# Substitutions in an antibody Fv against a Bacillaceae SH3 domain-containing protein

The surface covered by the antibody Fv was a highly charged patch on an SH3 domain-containing protein from Bacillaceae, made up of loops, adjoining strands and a short helical segment. All structures and binding effects described here came from computation rather than measurement.

Target sequence: MANSSRKATVRNKEVCTYARPSKKAIIVKHYDKGVQLTVYPIIKGWYELRPVDVDGIMNTEFIEESEIKFN

Starting Fv: VH: QVQLVQSGAEVKKPGASVKVSCKASGYTFTSRLMHWVRQAPGQGLEWMGWISPNRGTTNFAQIFQGRVTLTRDTSISTAYMDLNRLKSDDTAVYYCARLPPLIGGTSGEADGVWGAGTTVTVSS VL: DIQMTQSPSSLSASVGDRVTITCQASQDVLDFVNWYQQQPGKAPKLLIYDADNLHTGVPSRFSGSGSGTDFTFTISSLQPEDIGTYYCQQDLSNDTFGGGTKLEIK

Here is the predicted structure of the unmutated complex.
């Protein structure tokens, strides 16, 4: 099962990422339209972000497929 | 099918206020922003602002800051646009619209859906 | 707010002509430009989204191109039913419309 990343652009306004692939989960971050992301496939309709903070720690976030477009 | 049904035409005097309603059907009302756009007679389209029906958050064109209020009632899937301190140059057709971006019609919904417009005439 | 400068403001062409309309954004809007047609007495109708994507049900004679600040809309072979006013719109940050291009048939 390939787990390769894709480049994507936030396509909607009022976009959030979540702690789990569910809109009922805790919101992690808000992203402006036009922001570039690197996303990984996870389940149908959802992509995973793997941001690394300034201390080198990965803080996983999840975004709906409908909120992004691929480059 | 996605529909946006607007309230009827209004005639107002300068200094008054107007409230235009926009009832949505055929989709989940809270899933998309609602935009308001006006068009004065013989003129182009002028974007006024949007509201997120889910969160109630709003954003406005700079020229409408302080004059326009956008609200919604999620129990009846209806958005409202209030414009106060009306002037004669506010005479226009006011549209509610679902504007791009939408992911194309994977659910069969049409993108770029506009209401039929509400004519507001401001005259002394 | 990002300004959209659309040209020409009006255009007269014959059936079968290639028609080109341009928009210039005051700053980089990536590919977030849409094109609309408005026929007299009607609400606008979406034709092109995200610079070059044809909206469902729109004839293939309509096309768009561009990125950044310079955008072009083309009708490859003008038809009588294409009369109306055309608008570009950026939707990166707040929405703004171009001034419109009124298209008439000779």
């Amino acid at each position: 099962m390939a787990n390769s990343s894709r480049k994507a652009t936030v396509r909607n306004k009022e976009v959030c990422t979540y702690a789990r692939p569910s809109k009922k989960a805790i919101i992690v971050k808000h992203y402006d339209k036009g922001v570039q992301l690197t996303v990984y496939p996870i389940i149908k309709g959802w992509y995973e972000l793997r941001p690394v903070d300034v201390d080198g720690i990965m803080n996983t976030e999840f975004i709906e497929e409908s909120e992004i477009k691929f480059n | 099918q996605v529909q946006l049904v607007q309230s009827g035409a209004e005639v107002k005097k300068p200094g008054a206020s107007v409230k235009v309603s926009c009832k949505a059907s055929g989709y989940t009302f809270t899933s998309r922003l609602m935009h308001w756009v006006r068009q004065a007679p013989g003129q182009g389209l002028e974007w006024m602002g949007w509201i997120s029906p889910n969160r109630g958050t709003t954003n406005f064109a700079q020229i409408f800051q302080g004059r326009v209020t956008l609200t919604r009632d999620t129990s009846i899937s209806t958005a409202y646009m209030d414009l106060n301190r009306l002037k004669s140059d506010d005479t226009a057709v006011y549209y509610c619209a679902r504007l791009p971006p939408l992911i194309g019609g994977t659910s069969g919904e049409a993108d770029g859906v506009w209401g039929a417009g509400t004519t507001v005439t401001v005259s002394s | 707010d990002i300004q959209m400068t659309q040209s020409p403001s009006s255009l007269s062409a014959s059936v079968g002509d290639r028609v080109t309309i341009t928009c210039q954004a005051s700053q980089d809007v990536l590919d977030f430009v849409n094109w609309y047609q408005q026929q007299p007495g009607k609400a606008p109708k979406l034709l092109i989204y995200d610079a070059d994507n044809l909206h469902t049900g729109v004839p293939s004679r309509f096309s768009g191109s561009g990125s950044g600040t310079d955008f072009t809309f083309t009708i490859s072979s003008l038809q009588p039913e294409d009369i109306g006013t055309y608008y570009c719109q950026q939707d990166l940050s707040n929405d703004t419309f171009g001034g419109g291009t009124k298209l008439e048939i000779k």

Numbering is sequential along each chain, and binder residues are marked heavy or light. In the starting model, target Lys13 lay against heavy Leu33 and Trp50 and paired with light Asp95, while target Glu14 met heavy Trp50, Arg55 and Thr57. Light Asp31, Asp50 and Asp91 formed salt bridges to a basic group of target residues, Arg11, Lys33 and Lys69. Each mutant was built on and compared with the baseline, the best design up to that point.

(1) Heavy Glu109Asp/light Asn94Ser was predicted to be an affinity-enhancing change and became the baseline. Heavy position 109, in CDR-H3, made no stable target contact with either acid, and shortening light position 94, in CDR-L3, removed a glancing contact with target Lys13. These contacts did not explain the gain.

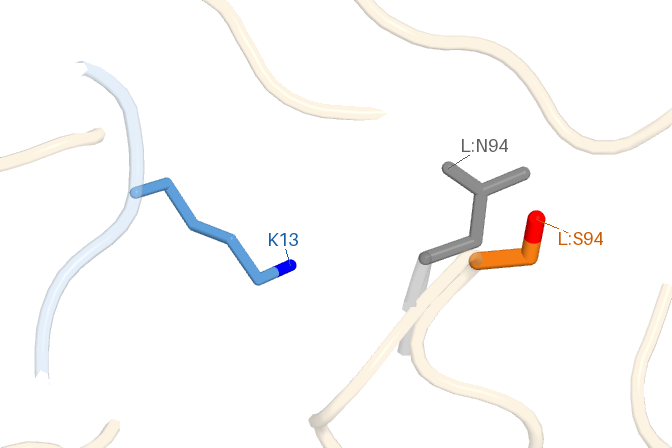
Light Asn94Ser near target Lys13, with the old side chain in gray, the new one in orange and the target residue in blue. These views use one predicted model apiece and draw its polar contacts as dashes; the description keeps to bonds found in a majority of the models.

(2) With heavy Leu33Gln/heavy Leu102Ala/light Phe32Leu/light Leu92Pro, the Fv ended up binding far worse in the prediction. In the baseline, heavy Leu33 rested against target Lys13, and the backbone of heavy Leu102 hydrogen-bonded to target Arg11. Light Phe32 covered target Thr9, Lys33 and Lys69, and light Leu92 also lay against target Lys33. The mutant could not be placed reliably. Lost nonpolar packing was a plausible cause, although no single substitution could be blamed.

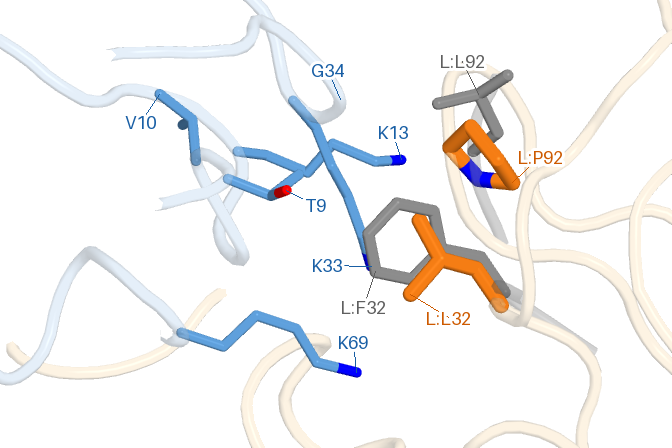
Light Phe32Leu/light Leu92Pro superposed on the earlier pose, with target Thr9, Lys13, Lys33 and Lys69.

(3) The complex bearing heavy Arg55His/light Leu92Met was computed to be much looser than the baseline complex, and its geometry was uncertain. Heavy Arg55, in CDR-H2, had formed a salt bridge with target Glu14 and a hydrogen bond with target His30. The shorter, mostly neutral histidine probably could not replace it, though altered packing of light position 92 against target Lys33 may have contributed.

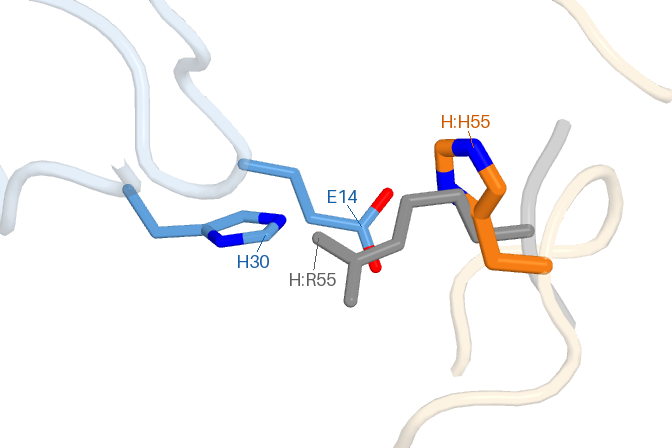
Heavy Arg55His with target Glu14 and His30.

(4) When heavy Gly108Val was introduced, predicted binding stayed about level, and the baseline was retained. Neither residue at this CDR-H3 position touched the target consistently, which suggested that the loop had room for a branched side chain. Elsewhere, heavy Ser52 came to lie against target Glu14, without evident benefit.

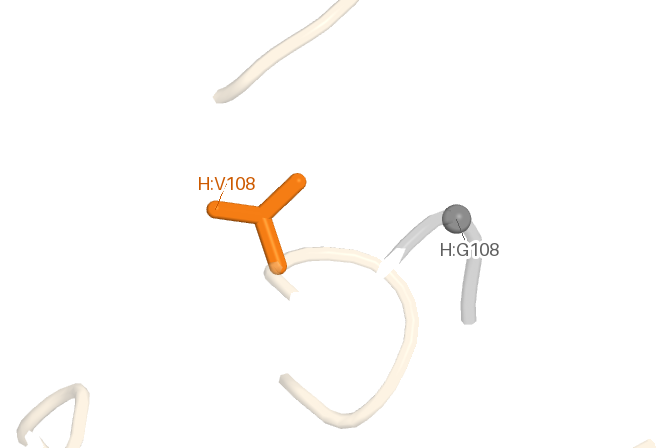
Heavy Gly108Val, with the earlier binder superposed on the new pose and no target residue near enough to draw.

(5) The heavy Leu33Asn/light Asp31Trp/light Leu92Tyr/light Asp95Asn mutant appeared in the model to bind less strongly than the baseline. It gave up the salt bridges from light Asp31 to target Lys69 and from light Asp95 to target Lys13, along with leucine packing against target Lys13 and Lys33. The Fv sat differently: heavy Asn33 met target Ile26, light Trp31 met target Ile42, and light Tyr92 lay against target Pro21 and hydrogen-bonded to its backbone. Light Asn95 had no lasting partner. Removing two acids may have weakened the preference for the original basic patch.

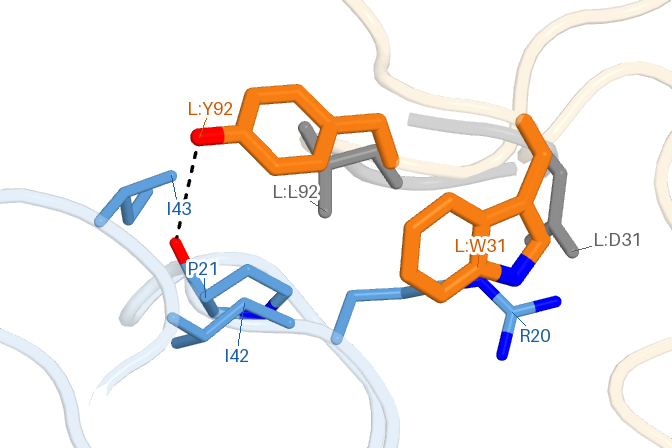
Light Leu92Tyr/light Asp31Trp with target Arg20, Pro21, Ile42 and Ile43, the earlier binder superposed on the new pose.

(6) Heavy Ile103Phe/light Leu92Pro was classed by the prediction as strongly affinity-lowering, and no dependable complex emerged. Heavy Ile103 had only grazed target Asn12 and Ser66, whereas light Leu92 had packed against target Lys33. Proline might have distorted CDR-L3 beside light Asp91, the salt-bridge partner of that lysine, but crowding by the phenylalanine could not be excluded.

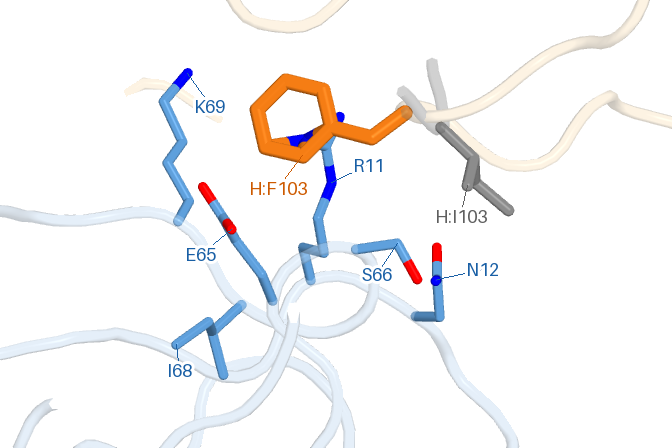
Heavy Ile103Phe with target Arg11, Asn12, Ser66 and Lys69.

(7) Heavy Pro53Phe was an affinity-enhancing change in the modelled complex and was carried forward. Neither residue at this CDR-H2 position held a target contact, but heavy Arg32 gained a salt bridge with target Glu67. The benefit was therefore probably indirect, perhaps arising from a rearrangement of neighbouring loops around the larger, less constrained residue.

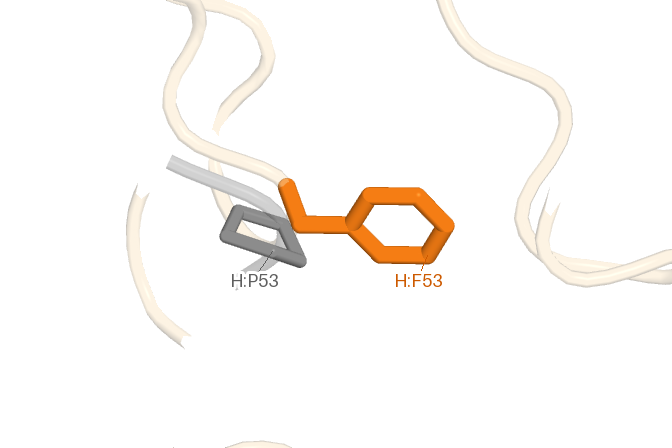
Heavy Pro53Phe, with no target residue near enough to draw.

(8) As for light Asp95Met, the Fv ended up with far worse predicted binding and no well-defined position on the target. The CDR-L3 aspartate had paired with target Lys13, whose charge a methionine cannot balance. Because the substitution was made alone, it pointed to this salt bridge as a likely anchor.

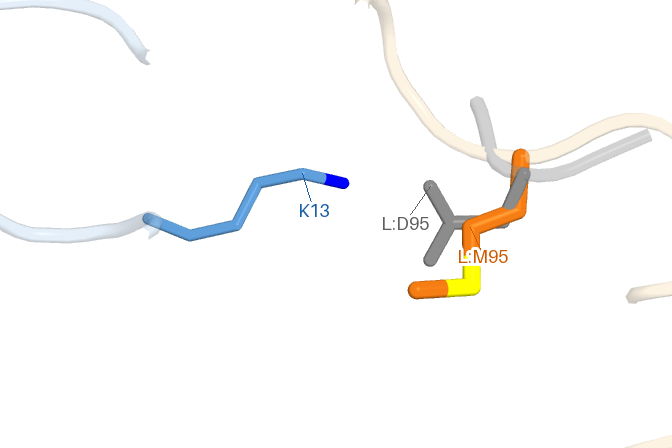
Light Asp95Met superposed on the earlier pose, with target Lys13.

(9) The complex formed with heavy Arg32Tyr/light Phe32Val was expected to be far looser than with the baseline, and it could not be modelled with confidence. Heavy Arg32, in CDR-H1, had touched target Asn12, hydrogen-bonded to the backbone of target Lys13 and paired with target Glu67. Light Phe32, in CDR-L1, had spanned target Thr9, Arg11, Lys33 and Lys69. Losing the charge of the first, the broad ring of the second, or both could account for the result.

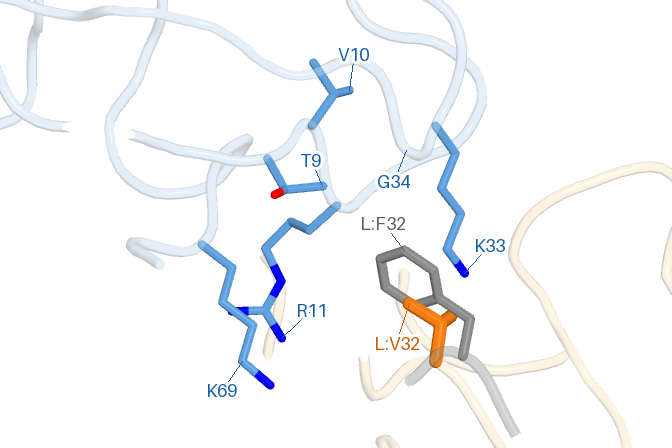
Light Phe32Val with target Thr9, Arg11, Lys33 and Lys69.

(10) When heavy Phe29Tyr/light Asp52Ser was made, computed binding barely moved, and the pair was not kept. Neither position engaged the target steadily before or after. This CDR-L2 aspartate had no target partner, which may be why its removal was tolerated.

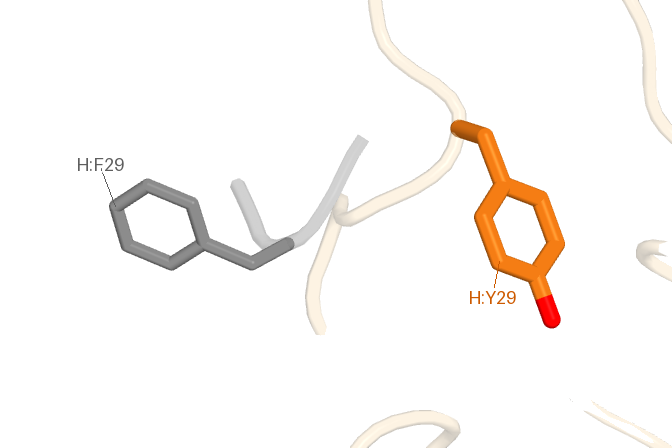
Heavy Phe29Tyr, with the earlier binder superposed on the new pose and no target residue within drawing range.

(11) The light His55Phe mutant seemed, by prediction, to bind about as strongly as the baseline, which remained in place. Neither ring at this CDR-L2 position made a persistent target contact, so the added hydrophobicity presumably had nothing on the target to act on.

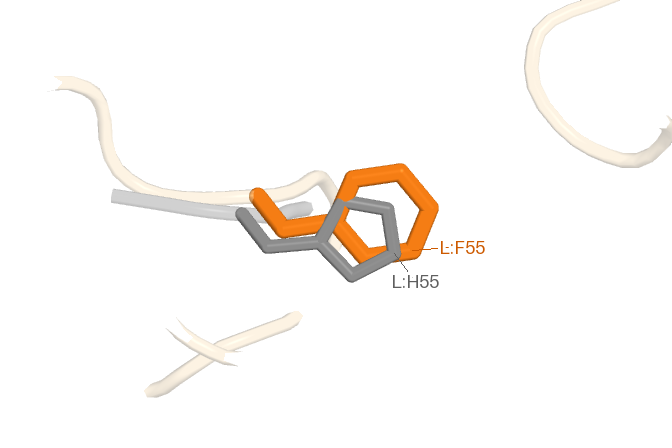
Light His55Phe, with no target residue near enough to draw.

(12) Heavy Trp50Arg was computed to be affinity-lowering. The CDR-H2 tryptophan had lain against target Glu14, whereas the arginine lay against target Lys13, bringing two positive charges together. Repulsion and the loss of aromatic packing probably outweighed a new hydrogen bond from heavy Ser52 to target Glu14.

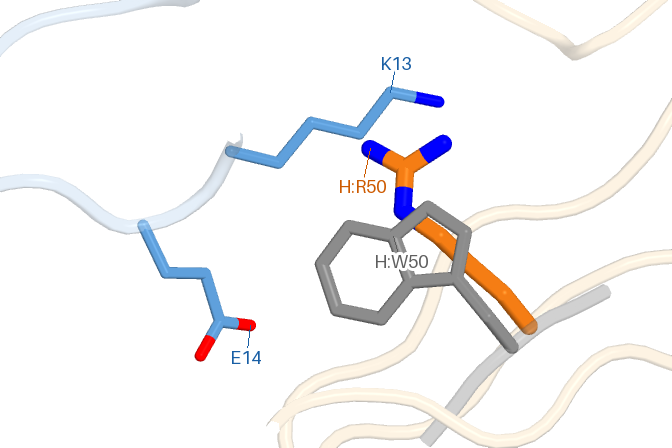
Heavy Trp50Arg with target Lys13 and Glu14.

(13) Heavy Phe29Gly/heavy Leu33His/heavy Thr57Leu/heavy Ile103Leu was predicted to be an affinity-reducing change. Heavy His33 preserved the packing against target Lys13 and, like heavy Ser52, gained a hydrogen bond to target Glu14. Heavy Leu57, lacking the threonine hydroxyl, traded a hydrogen bond to that glutamate for packing alone. Heavy position 103 shifted its faint contact from target Ser66 to Asn12, and heavy position 29 still had no stable one. A nonpolar group beside the carboxylate, or a CDR-H1 loosened by glycine, may have been responsible.

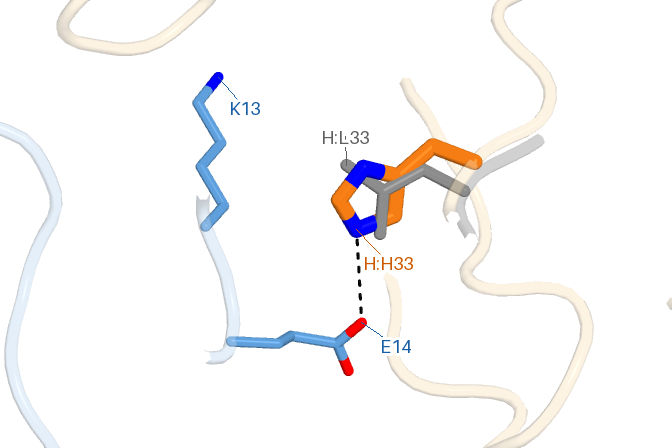
Heavy Leu33His with target Lys13 and Glu14.

(14) With heavy Trp50Pro, modelled binding ended up far worse, and no reliable arrangement was found. Proline offers little of the surface that tryptophan had presented to target Glu14 and may also have strained the backbone. Together with mutant 12, this suggested that the large ring itself mattered.

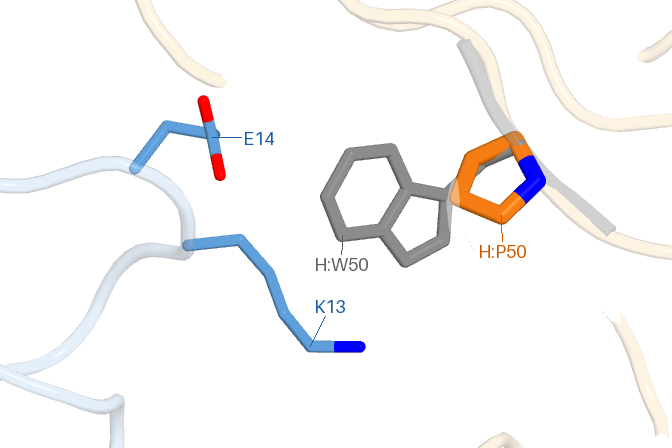
Heavy Trp50Pro superposed on the earlier pose, with target Lys13 and Glu14.

(15) The complex bearing heavy Gly108Val/light Ser93Lys was predicted to be about as tight as the baseline complex, and the pair was not adopted. Heavy position 108 again lacked a stable contact. Light Lys93 brushed target Lys13, where the serine had held no contact, apparently too lightly for the like charges to matter.

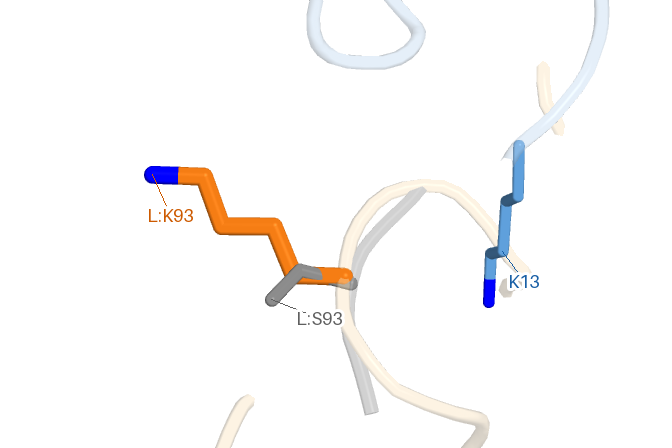
Light Ser93Lys with target Lys13.

(16) When heavy Phe29Tyr/heavy Gly108Val/heavy Asp111Met/light Ser93Lys was introduced, predicted binding went up, and the mutant became the baseline. None of the four positions had contacted the target steadily, and afterwards only heavy Val108 grazed target Asn12. Elsewhere, heavy Arg55 gained packing against target His30, heavy Thr106 against target Arg11, and the backbone of heavy Ser107 hydrogen-bonded to target Asn12. Light Asp50 lost its salt bridge with target Lys69. A repositioned CDR-H3 was a plausible explanation. Only heavy Asp111Met had not already appeared in a neutral mutant, but its effect was not separated from that of the combination.

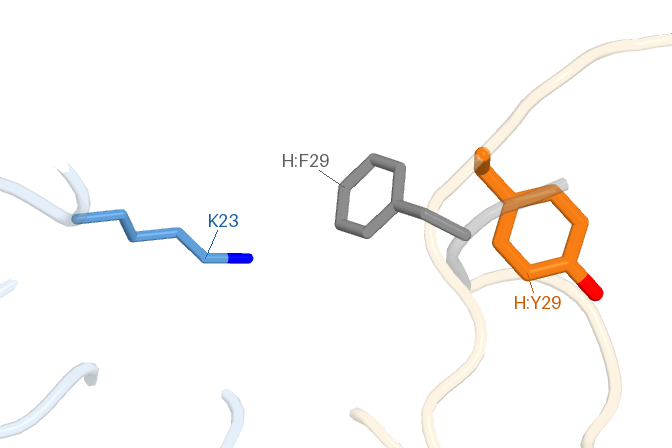
Heavy Phe29Tyr with target Lys23.

Mutant 16 was the best design overall and was predicted to bind far better than the starting Fv, with an interface modelled at moderate confidence. It carried heavy Phe29Tyr/Pro53Phe/Gly108Val/Glu109Asp/Asp111Met and light Ser93Lys/Asn94Ser. In this model, heavy Asp109 hydrogen-bonded to target Asn12 and the backbone of target Lys13 and paired with target Lys33, while the backbone of light Ser94 bonded to target Lys13. These bonds had not been evident when the two residues were introduced.

Final Fv: VH: QVQLVQSGAEVKKPGASVKVSCKASGYTYTSRLMHWVRQAPGQGLEWMGWISFNRGTTNFAQIFQGRVTLTRDTSISTAYMDLNRLKSDDTAVYYCARLPPLIGGTSVDAMGVWGAGTTVTVSS VL: DIQMTQSPSSLSASVGDRVTITCQASQDVLDFVNWYQQQPGKAPKLLIYDADNLHTGVPSRFSGSGSGTDFTFTISSLQPEDIGTYYCQQDLKSDTFGGGTKLEIK

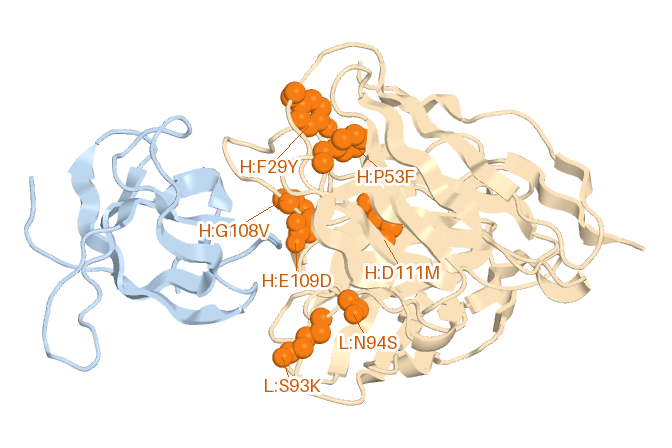
The final complex, with the target in pale blue, the binder in pale orange and side chains that differ from the start as orange spheres.

The predictions favored a binder that met target Arg11, Lys13, Lys33 and Lys69 with acids, at light positions 50, 95, 91 and 31 respectively. Target Glu14 and Glu67 were matched by arginines at heavy positions 55 and 32, with a hydroxyl at heavy position 57 also serving Glu14. Aromatic rings at heavy 50 and light 32, and leucines at heavy 33 and light 92, packed against the long charged side chains of the target. Single substitutions supported the importance of light Asp95 and heavy Trp50, whereas the other assignments rested on combined mutants or contacts alone. The predictions argued against neutralizing paired charges, shrinking the contacting rings, putting proline at packing positions, or pressing a positive charge against target Lys13. They favored keeping this core intact and varying the loop positions around it.